# Minibinder substitutions against acetyl-CoA decarbonylase/synthase subunit epsilon

The target is the acetyl-CoA decarbonylase/synthase complex subunit epsilon from Methanopyri.

Target sequence: MPLPRDPTLIYTDKAEVARAPVLKMVFRRANDSLMIVGPRAVEDEEWRELLMKLREEFRMSAVCTAPYKGNDLGRKMGIVEAATLLQRDAPVLGVHPDLVVFTGSRTDVTDRVLQGLRHARPDLVKVSLNPEYCPSADYSLPTVKRDQFLQELKALVGI

Starting minibinder: GVAEKLAKLNMLIDLLKLEIEEAEDPEEKKALKERLKAFQGIRSGKLSSPKKILKTFKKIAKKLAKFGHSEETVMENAETFKDLPQALAAQ

A model of the two together, with the target as the first chain:
Amino acid sequence: MPLPRDPTLIYTDKAEVARAPVLKMVFRRANDSLMIVGPRAVEDEEWRELLMKLREEFRMSAVCTAPYKGNDLGRKMGIVEAATLLQRDAPVLGVHPDLVVFTGSRTDVTDRVLQGLRHARPDLVKVSLNPEYCPSADYSLPTVKRDQFLQELKALVGI
Amino acid sequence: GVAEKLAKLNMLIDLLKLEIEEAEDPEEKKALKERLKAFQGIRSGKLSSPKKILKTFKKIAKKLAKFGHSEETVMENAETFKDLPQALAAQ
Repeated sequence: MPLPRDPTLIYTDKAEVARAPVLKMVFRRANDSLMIVGPRAVEDEEWRELLMKLREEFRMSAVCTAPYKGNDLGRKMGIVEAATLLQRDAPVLGVHPDLVVFTGSRTDVTDRVLQGLRHARPDLVKVSLNPEYCPSADYSLPTVKRDQFLQELKALVGI
Repeated sequence: GVAEKLAKLNMLIDLLKLEIEEAEDPEEKKALKERLKAFQGIRSGKLSSPKKILKTFKKIAKKLAKFGHSEETVMENAETFKDLPQALAAQ
């Protein structure tokens, strides 16, 4: 006879909704964090500047999937390459990340990559840092308007 | 197994379509479309020889390297899938 499910456990296949206080704890626990920066963040000056501060605060490596525009949010790396390396647990910028943060890619791109990573890398902590909720992450902001999203980013960096 | 590799190929095809939509440089977009056609050819069996798959991806890797894509990573995809058309045909 199989044992009944433990009613005190939460069984979910969706990202936990998380705001700045929880996300700070997630970022601080990581040993080697990788930020994957998409075009929405590159093209939004305030979002971009807050990501620069967030990288400094939590010592994150970064790659940028955006078309070439020359910015300081990491080296160019296409999304297929990033997904390939992460799925293999191959080095990215010389490190093996235990946390990946997606920010500034389209919601469908983010969700598709993280779907693949949930299967291939359950050990990798996955965060969506975007105005739209991403169910395939481990942690995601709720769907919010741009002003609220930027407030969450400011809270993450302590401003 | 064969089913896992096909699921991975389908995921990469979907990601590549999105990457193509995001690319702004027409030459980069063209090279990414060549990569997509190669993945689709592997899935359909139109591109079925391991040697031809490796050669096709090598040409694509050189084109994409101009835009900062790792040749090693492009070729890793080819290695992962080079025997998939034969495996699919055997089922």

All structures and binding outcomes described here are computed predictions, and none comes from an experiment.

## Trial 1: Glu76→Tyr and Asn77→His

In the binder's fourth helix, Glu76 forms a salt bridge with target Arg88, and Asn77 hydrogen-bonds to target Thr84. With both replaced, computed binding goes up sharply, and this variant becomes the working design.

Tyr76 lies against both Thr84 and Arg88, while His77 keeps the hydrogen bond and adds packing on Thr84. Fuller coverage of this threonine probably outweighs the lost salt bridge, though neither substitution can be credited alone.

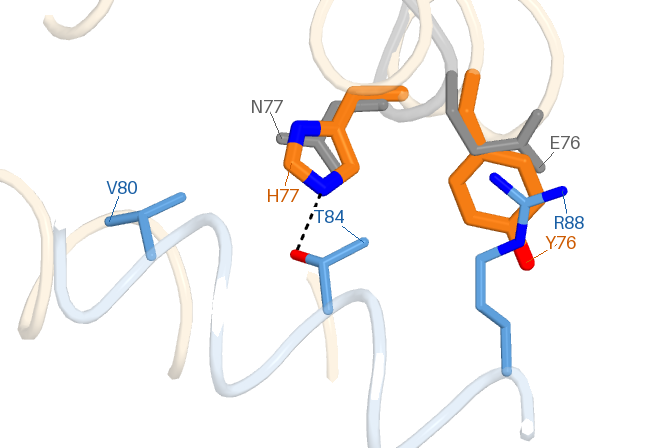
Glu76→Tyr and Asn77→His, with old side chains in gray, new ones in orange, and target Val80, Thr84 and Arg88 in blue. The close-ups each come from a single predicted structure, whose polar contacts are dashed; the text follows the consensus of the predictions, so the two can differ.

## Trial 2: Glu19→Trp

Glu19, in the binder's first helix, rests against target Gly78, Ile79 and Val80 and hydrogen-bonds to the backbone of the latter two. Tryptophan is predicted to be strongly deleterious and is not kept.

The variant cannot be placed reliably on the target. A carboxylate can accept hydrogen bonds from backbone NH groups, a role the bulky indole presumably cannot fill.

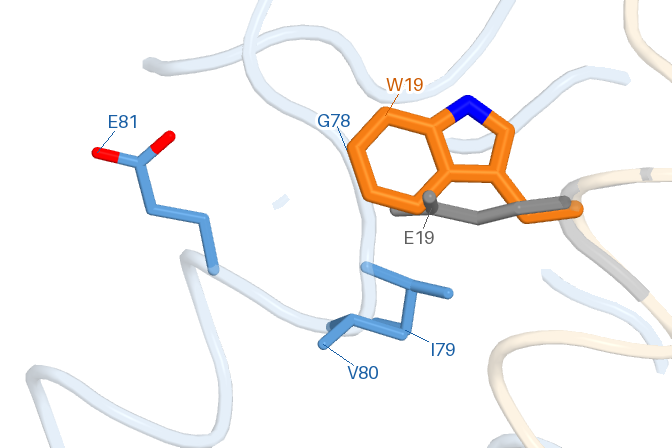
Glu19→Trp laid onto the working design's pose, beside target Gly78, Ile79, Val80 and Glu81.

## Trial 3: Leu15→Tyr and Tyr76→Gln

Binder Leu15, in the first helix, touches target Ile79 and Val113, while binder Tyr76 covers target Thr84 and Arg88. Computed binding goes down steeply with this pair, so the working design stands.

Tyr15 meets target Ala83, Arg112 and Val113 but leaves Ile79, and Gln76 only hydrogen-bonds to Arg88. Among other shifts, binder Glu19 stops packing against target Val80. Poorer fit at either substituted site could be responsible.

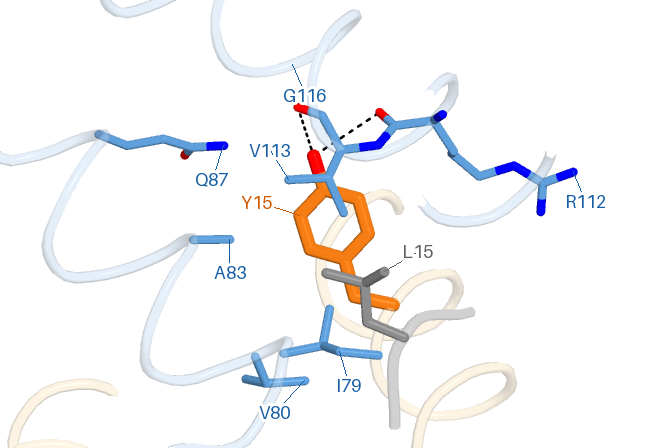
Leu15→Tyr among target residues including Ile79, Ala83, Arg112 and Val113.

## Trial 4: Glu19→His

Histidine replaces the binder glutamate that hydrogen-bonds to the backbone of target Ile79 and Val80. The substitution is expected to hurt badly, and Glu19 stays.

No dependable bound arrangement emerges. Histidine is much smaller than tryptophan, which suggests that the missing carboxylate matters beyond any added bulk.

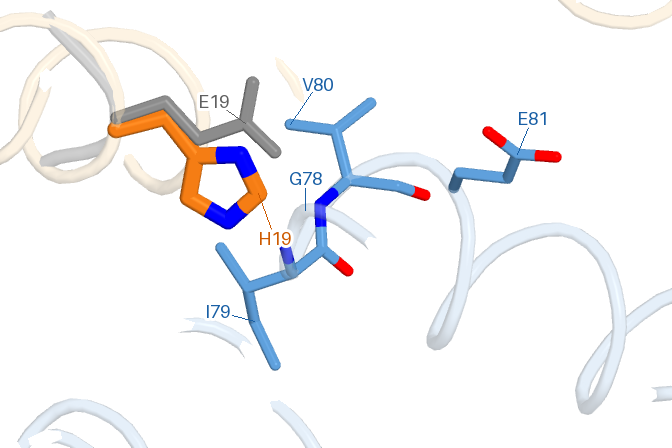
Glu19→His superimposed on the working design's pose, with target Gly78, Ile79, Val80 and Glu81.

## Trial 5: Lys8→Arg

Lys8, in the binder's first helix, only grazes target Gln87. Arginine is predicted to be neutral and is not adopted.

Arg8 makes the same marginal contact, so exchanging one long, positive side chain for another appears to add nothing.

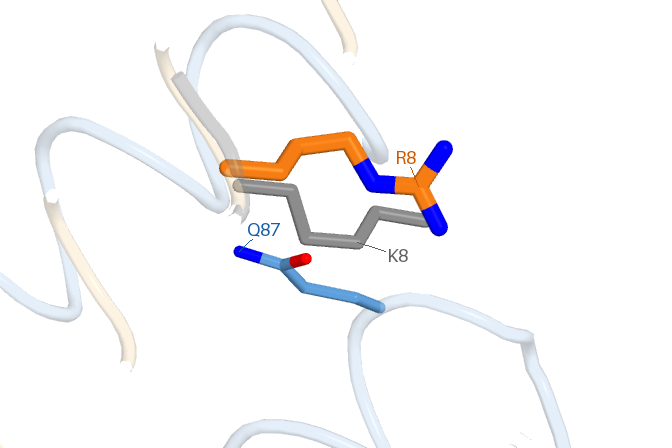
Lys8→Arg near target Gln87.

## Trial 6: Asn10→Asp and Glu24→Gln

Binder Asn10, in the first helix, scarcely reaches target Arg112, and binder Glu24, in a loop, leans on target Pro67. Computed binding is about unchanged, and neither substitution is carried forward.

Gln24 still meets Pro67, and Asp10 remains at the fringe of Arg112. The new negative charge is probably too poorly placed to form a useful ion pair.

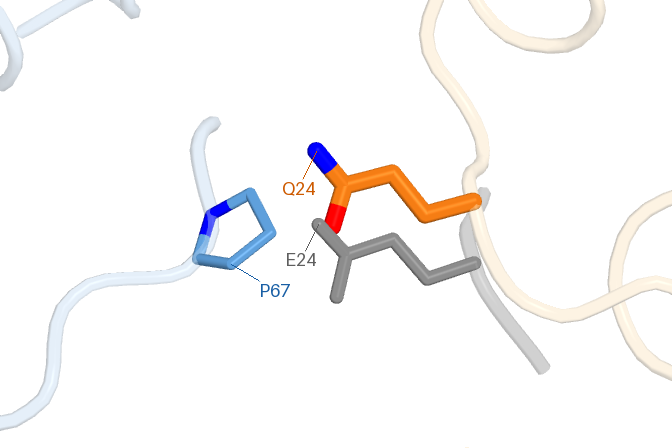
Glu24→Gln beside target Pro67.

## Trial 7: Glu24→Asp

This substitution shortens the binder loop residue that touches target Pro67. The predicted effect is neutral, leaving the working design as it is.

Asp24 keeps the contact, as glutamine does. This peripheral site seems indifferent to modest changes in length or charge.

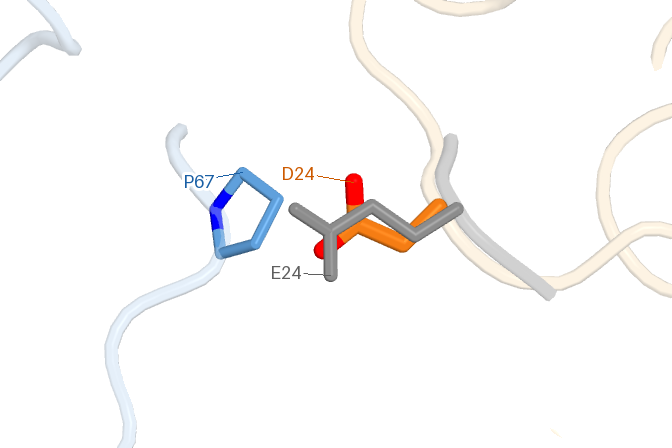
Glu24→Asp next to target Pro67.

## Trial 8: Ala7→Asp and Glu19→Phe

In the binder's first helix, Ala7 has no lasting contact with the target, whereas Glu19 holds the backbone of target Ile79 and Val80. Together the substitutions are predicted to be highly deleterious, and both are dropped.

The binder's placement becomes uncertain. Asp7 may contribute, but losing Glu19 is the likelier cause, given the results with tryptophan and histidine.

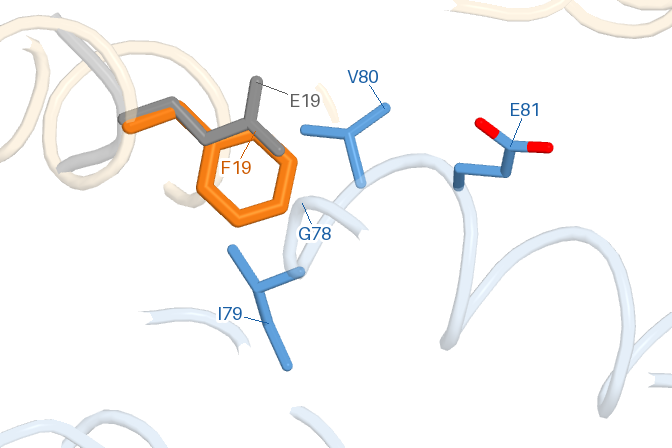
Glu19→Phe overlaid on the working design's pose, near target Gly78, Ile79, Val80 and Glu81.

## Trial 9: Tyr76→Met

The ring of binder Tyr76 spans target Thr84 and Arg88. With methionine in its place, computed binding goes down markedly, so tyrosine remains.

Met76 packs against Arg88 alone. In this sequence background the flexible chain does not settle on Thr84, which may account for the loss.

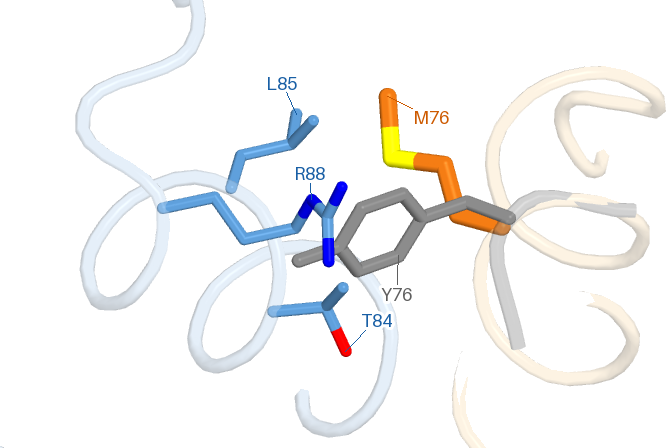
Tyr76→Met with target Thr84, Leu85 and Arg88.

## Trial 10: His77→Asp

Binder His77 both hydrogen-bonds to target Thr84 and presses against it. Aspartate is expected to hurt severely and is not retained.

Asp77 hardly reaches the threonine. The lost hydrogen bond is a plausible cause, perhaps compounded by placing an unpaired charge at the interface.

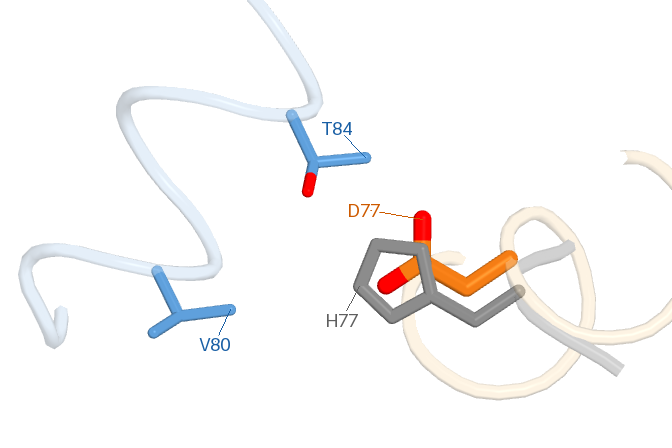
His77→Asp near target Val80 and Thr84.

## Trial 11: Leu15→Val

Binder Leu15 sits on the hydrophobic side chains of target Ile79 and Val113. Computed binding goes down with valine, and the working design keeps leucine.

Val15 retains both partners and adds target Val80, while binder Glu19 loses its packing on that residue. The shorter, β-branched side chain may fill the space less well, and it is generally less favorable in a helix.

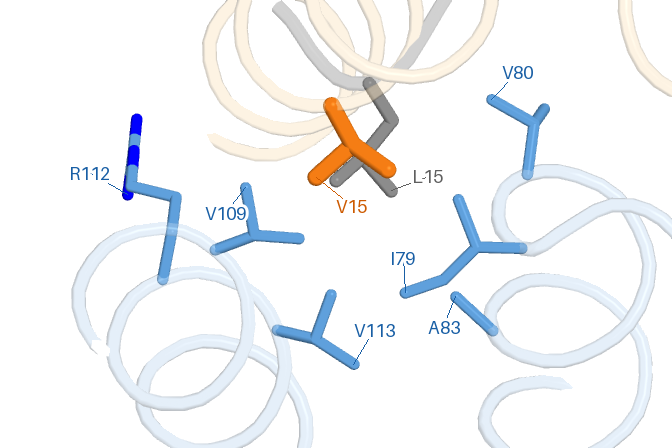
Leu15→Val among target residues including Ile79, Val80 and Val113.

## Trial 12: Tyr76→Ser

Serine takes the place of the binder tyrosine lying across target Thr84 and Arg88. The change is predicted to be strongly deleterious and is set aside.

Ser76 hydrogen-bonds to Arg88, including through backbone, but packs against neither residue. As with glutamine, polar bonds to Arg88 seem a poor exchange for covering Thr84.

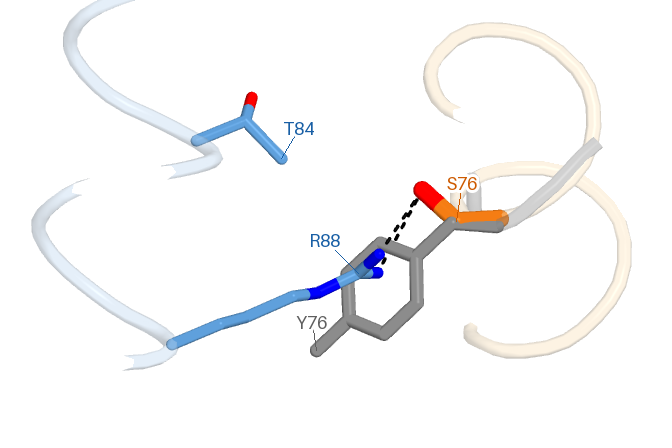
Tyr76→Ser beside target Thr84 and Arg88.

## Trial 13: Leu18→Phe

Leu18, in the binder's first helix, contacts target Arg106 and Val109. Phenylalanine is expected to help, and it joins the working design.

Phe18 keeps both contacts and extends to target Asp108, while binder Leu15 gains packing on target Arg112. The broader ring probably covers this patch more completely.

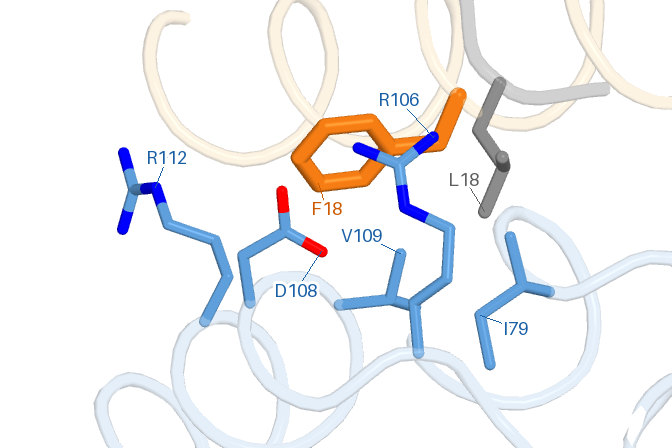
Leu18→Phe with target residues including Arg106, Asp108 and Val109.

## Trial 14: Asp14→Ala

Binder Asp14, also in the first helix, lies against target Arg112 and forms a salt bridge with it. Computed binding holds roughly level with alanine, so Asp14 stays.

Ala14 still touches Arg112, without the charge pairing. Binder Leu15 loses Arg112, and binder Phe18 loses target Asp108. The salt bridge appears dispensable, and those two contacts may not fully explain the predicted benefit of Phe18.

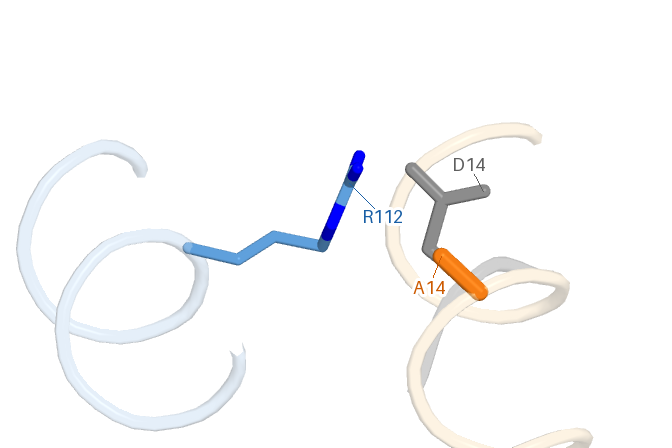
Asp14→Ala against target Arg112.

## Trial 15: Lys8→Phe

Binder Lys8 makes only glancing contact with target Gln87. With phenylalanine there, computed binding goes up, and the substitution is carried forward.

Phe8 packs against target Thr84 and Gln87. Binder Glu19 also picks up packing and a backbone hydrogen bond with target Ile79, contacts seen in earlier models too. Since arginine makes no difference here, a flat, nonpolar surface probably matters more than reach.

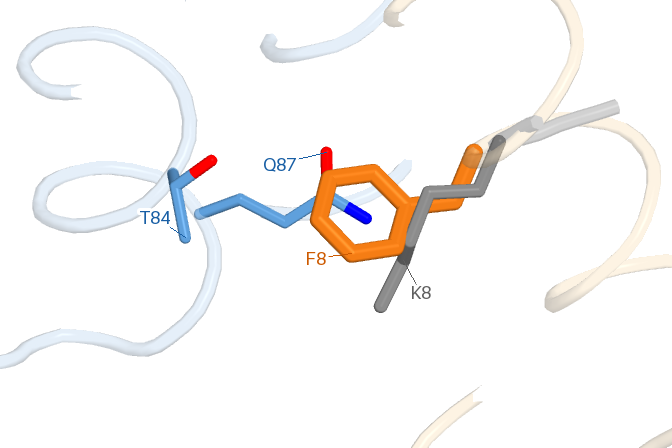
Lys8→Phe beside target Thr84 and Gln87.

## Trial 16: Tyr76→Met and His77→Asn

Binder Tyr76 covers target Thr84 and Arg88, and binder His77 touches and hydrogen-bonds to Thr84. Replacing both is predicted to be neutral, and the working design is unchanged.

Met76 now contacts target Thr84, Leu85, Arg88 and Ala90, and Asn77 preserves the hydrogen bond. Among other gains, binder Phe8 reaches Arg88. Methionine's contact with Thr84, absent in trial 9, may explain why it is tolerated here. The difference could stem from Asn77, Phe8 or Phe18.

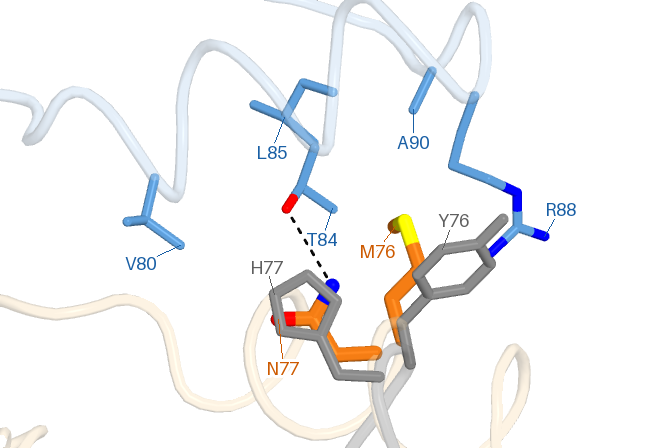
Tyr76→Met and His77→Asn with target Val80, Thr84, Leu85, Arg88 and Ala90.

## Final design: Lys8→Phe, Leu18→Phe, Glu76→Tyr and Asn77→His

The best design overall is the working design from trial 15. Its computed binding is far above that of the start, and its interface is modelled with confidence.

Final sequence: GVAEKLAFLNMLIDLLKFEIEEAEDPEEKKALKERLKAFQGIRSGKLSSPKKILKTFKKIAKKLAKFGHSEETVMYHAETFKDLPQALAAQ

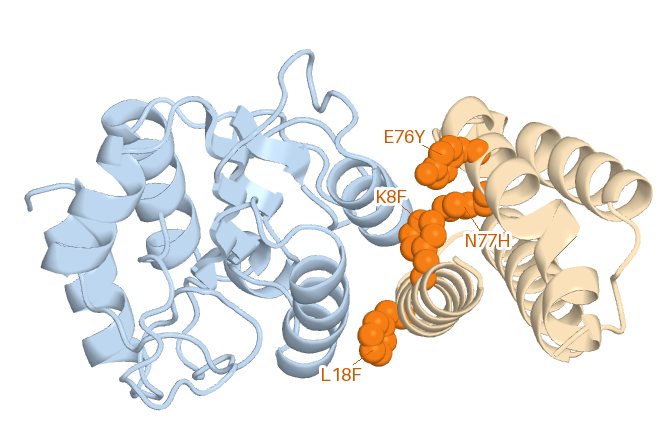
The whole final complex, with the target in pale blue, the binder in pale orange and side chains that differ from the start as orange spheres.

## What the target wants from a binder

The predictions favor glutamate at binder position 19, hydrogen-bonded to the backbone of target Ile79 and Val80. Along the same helix they favor hydrophobic side chains: leucine at 15 against target Ile79 and Val113, phenylalanine at 18 over target Arg106 and Val109, and phenylalanine at 8 on target Thr84 and Gln87.

The binder's fourth helix does best when it engages target Thr84. Position 76 needs a side chain that packs on both Thr84 and Arg88, as tyrosine does and methionine manages in only one background. Position 77 needs a hydrogen bond to Thr84, from histidine or, in that same background, asparagine.

The predictions argue against aromatic rings at binder position 19, valine and possibly tyrosine at 15, serine and possibly glutamine at 76, and aspartate at 77. The changes tried at binder positions 10, 14 and 24 make little difference to computed binding.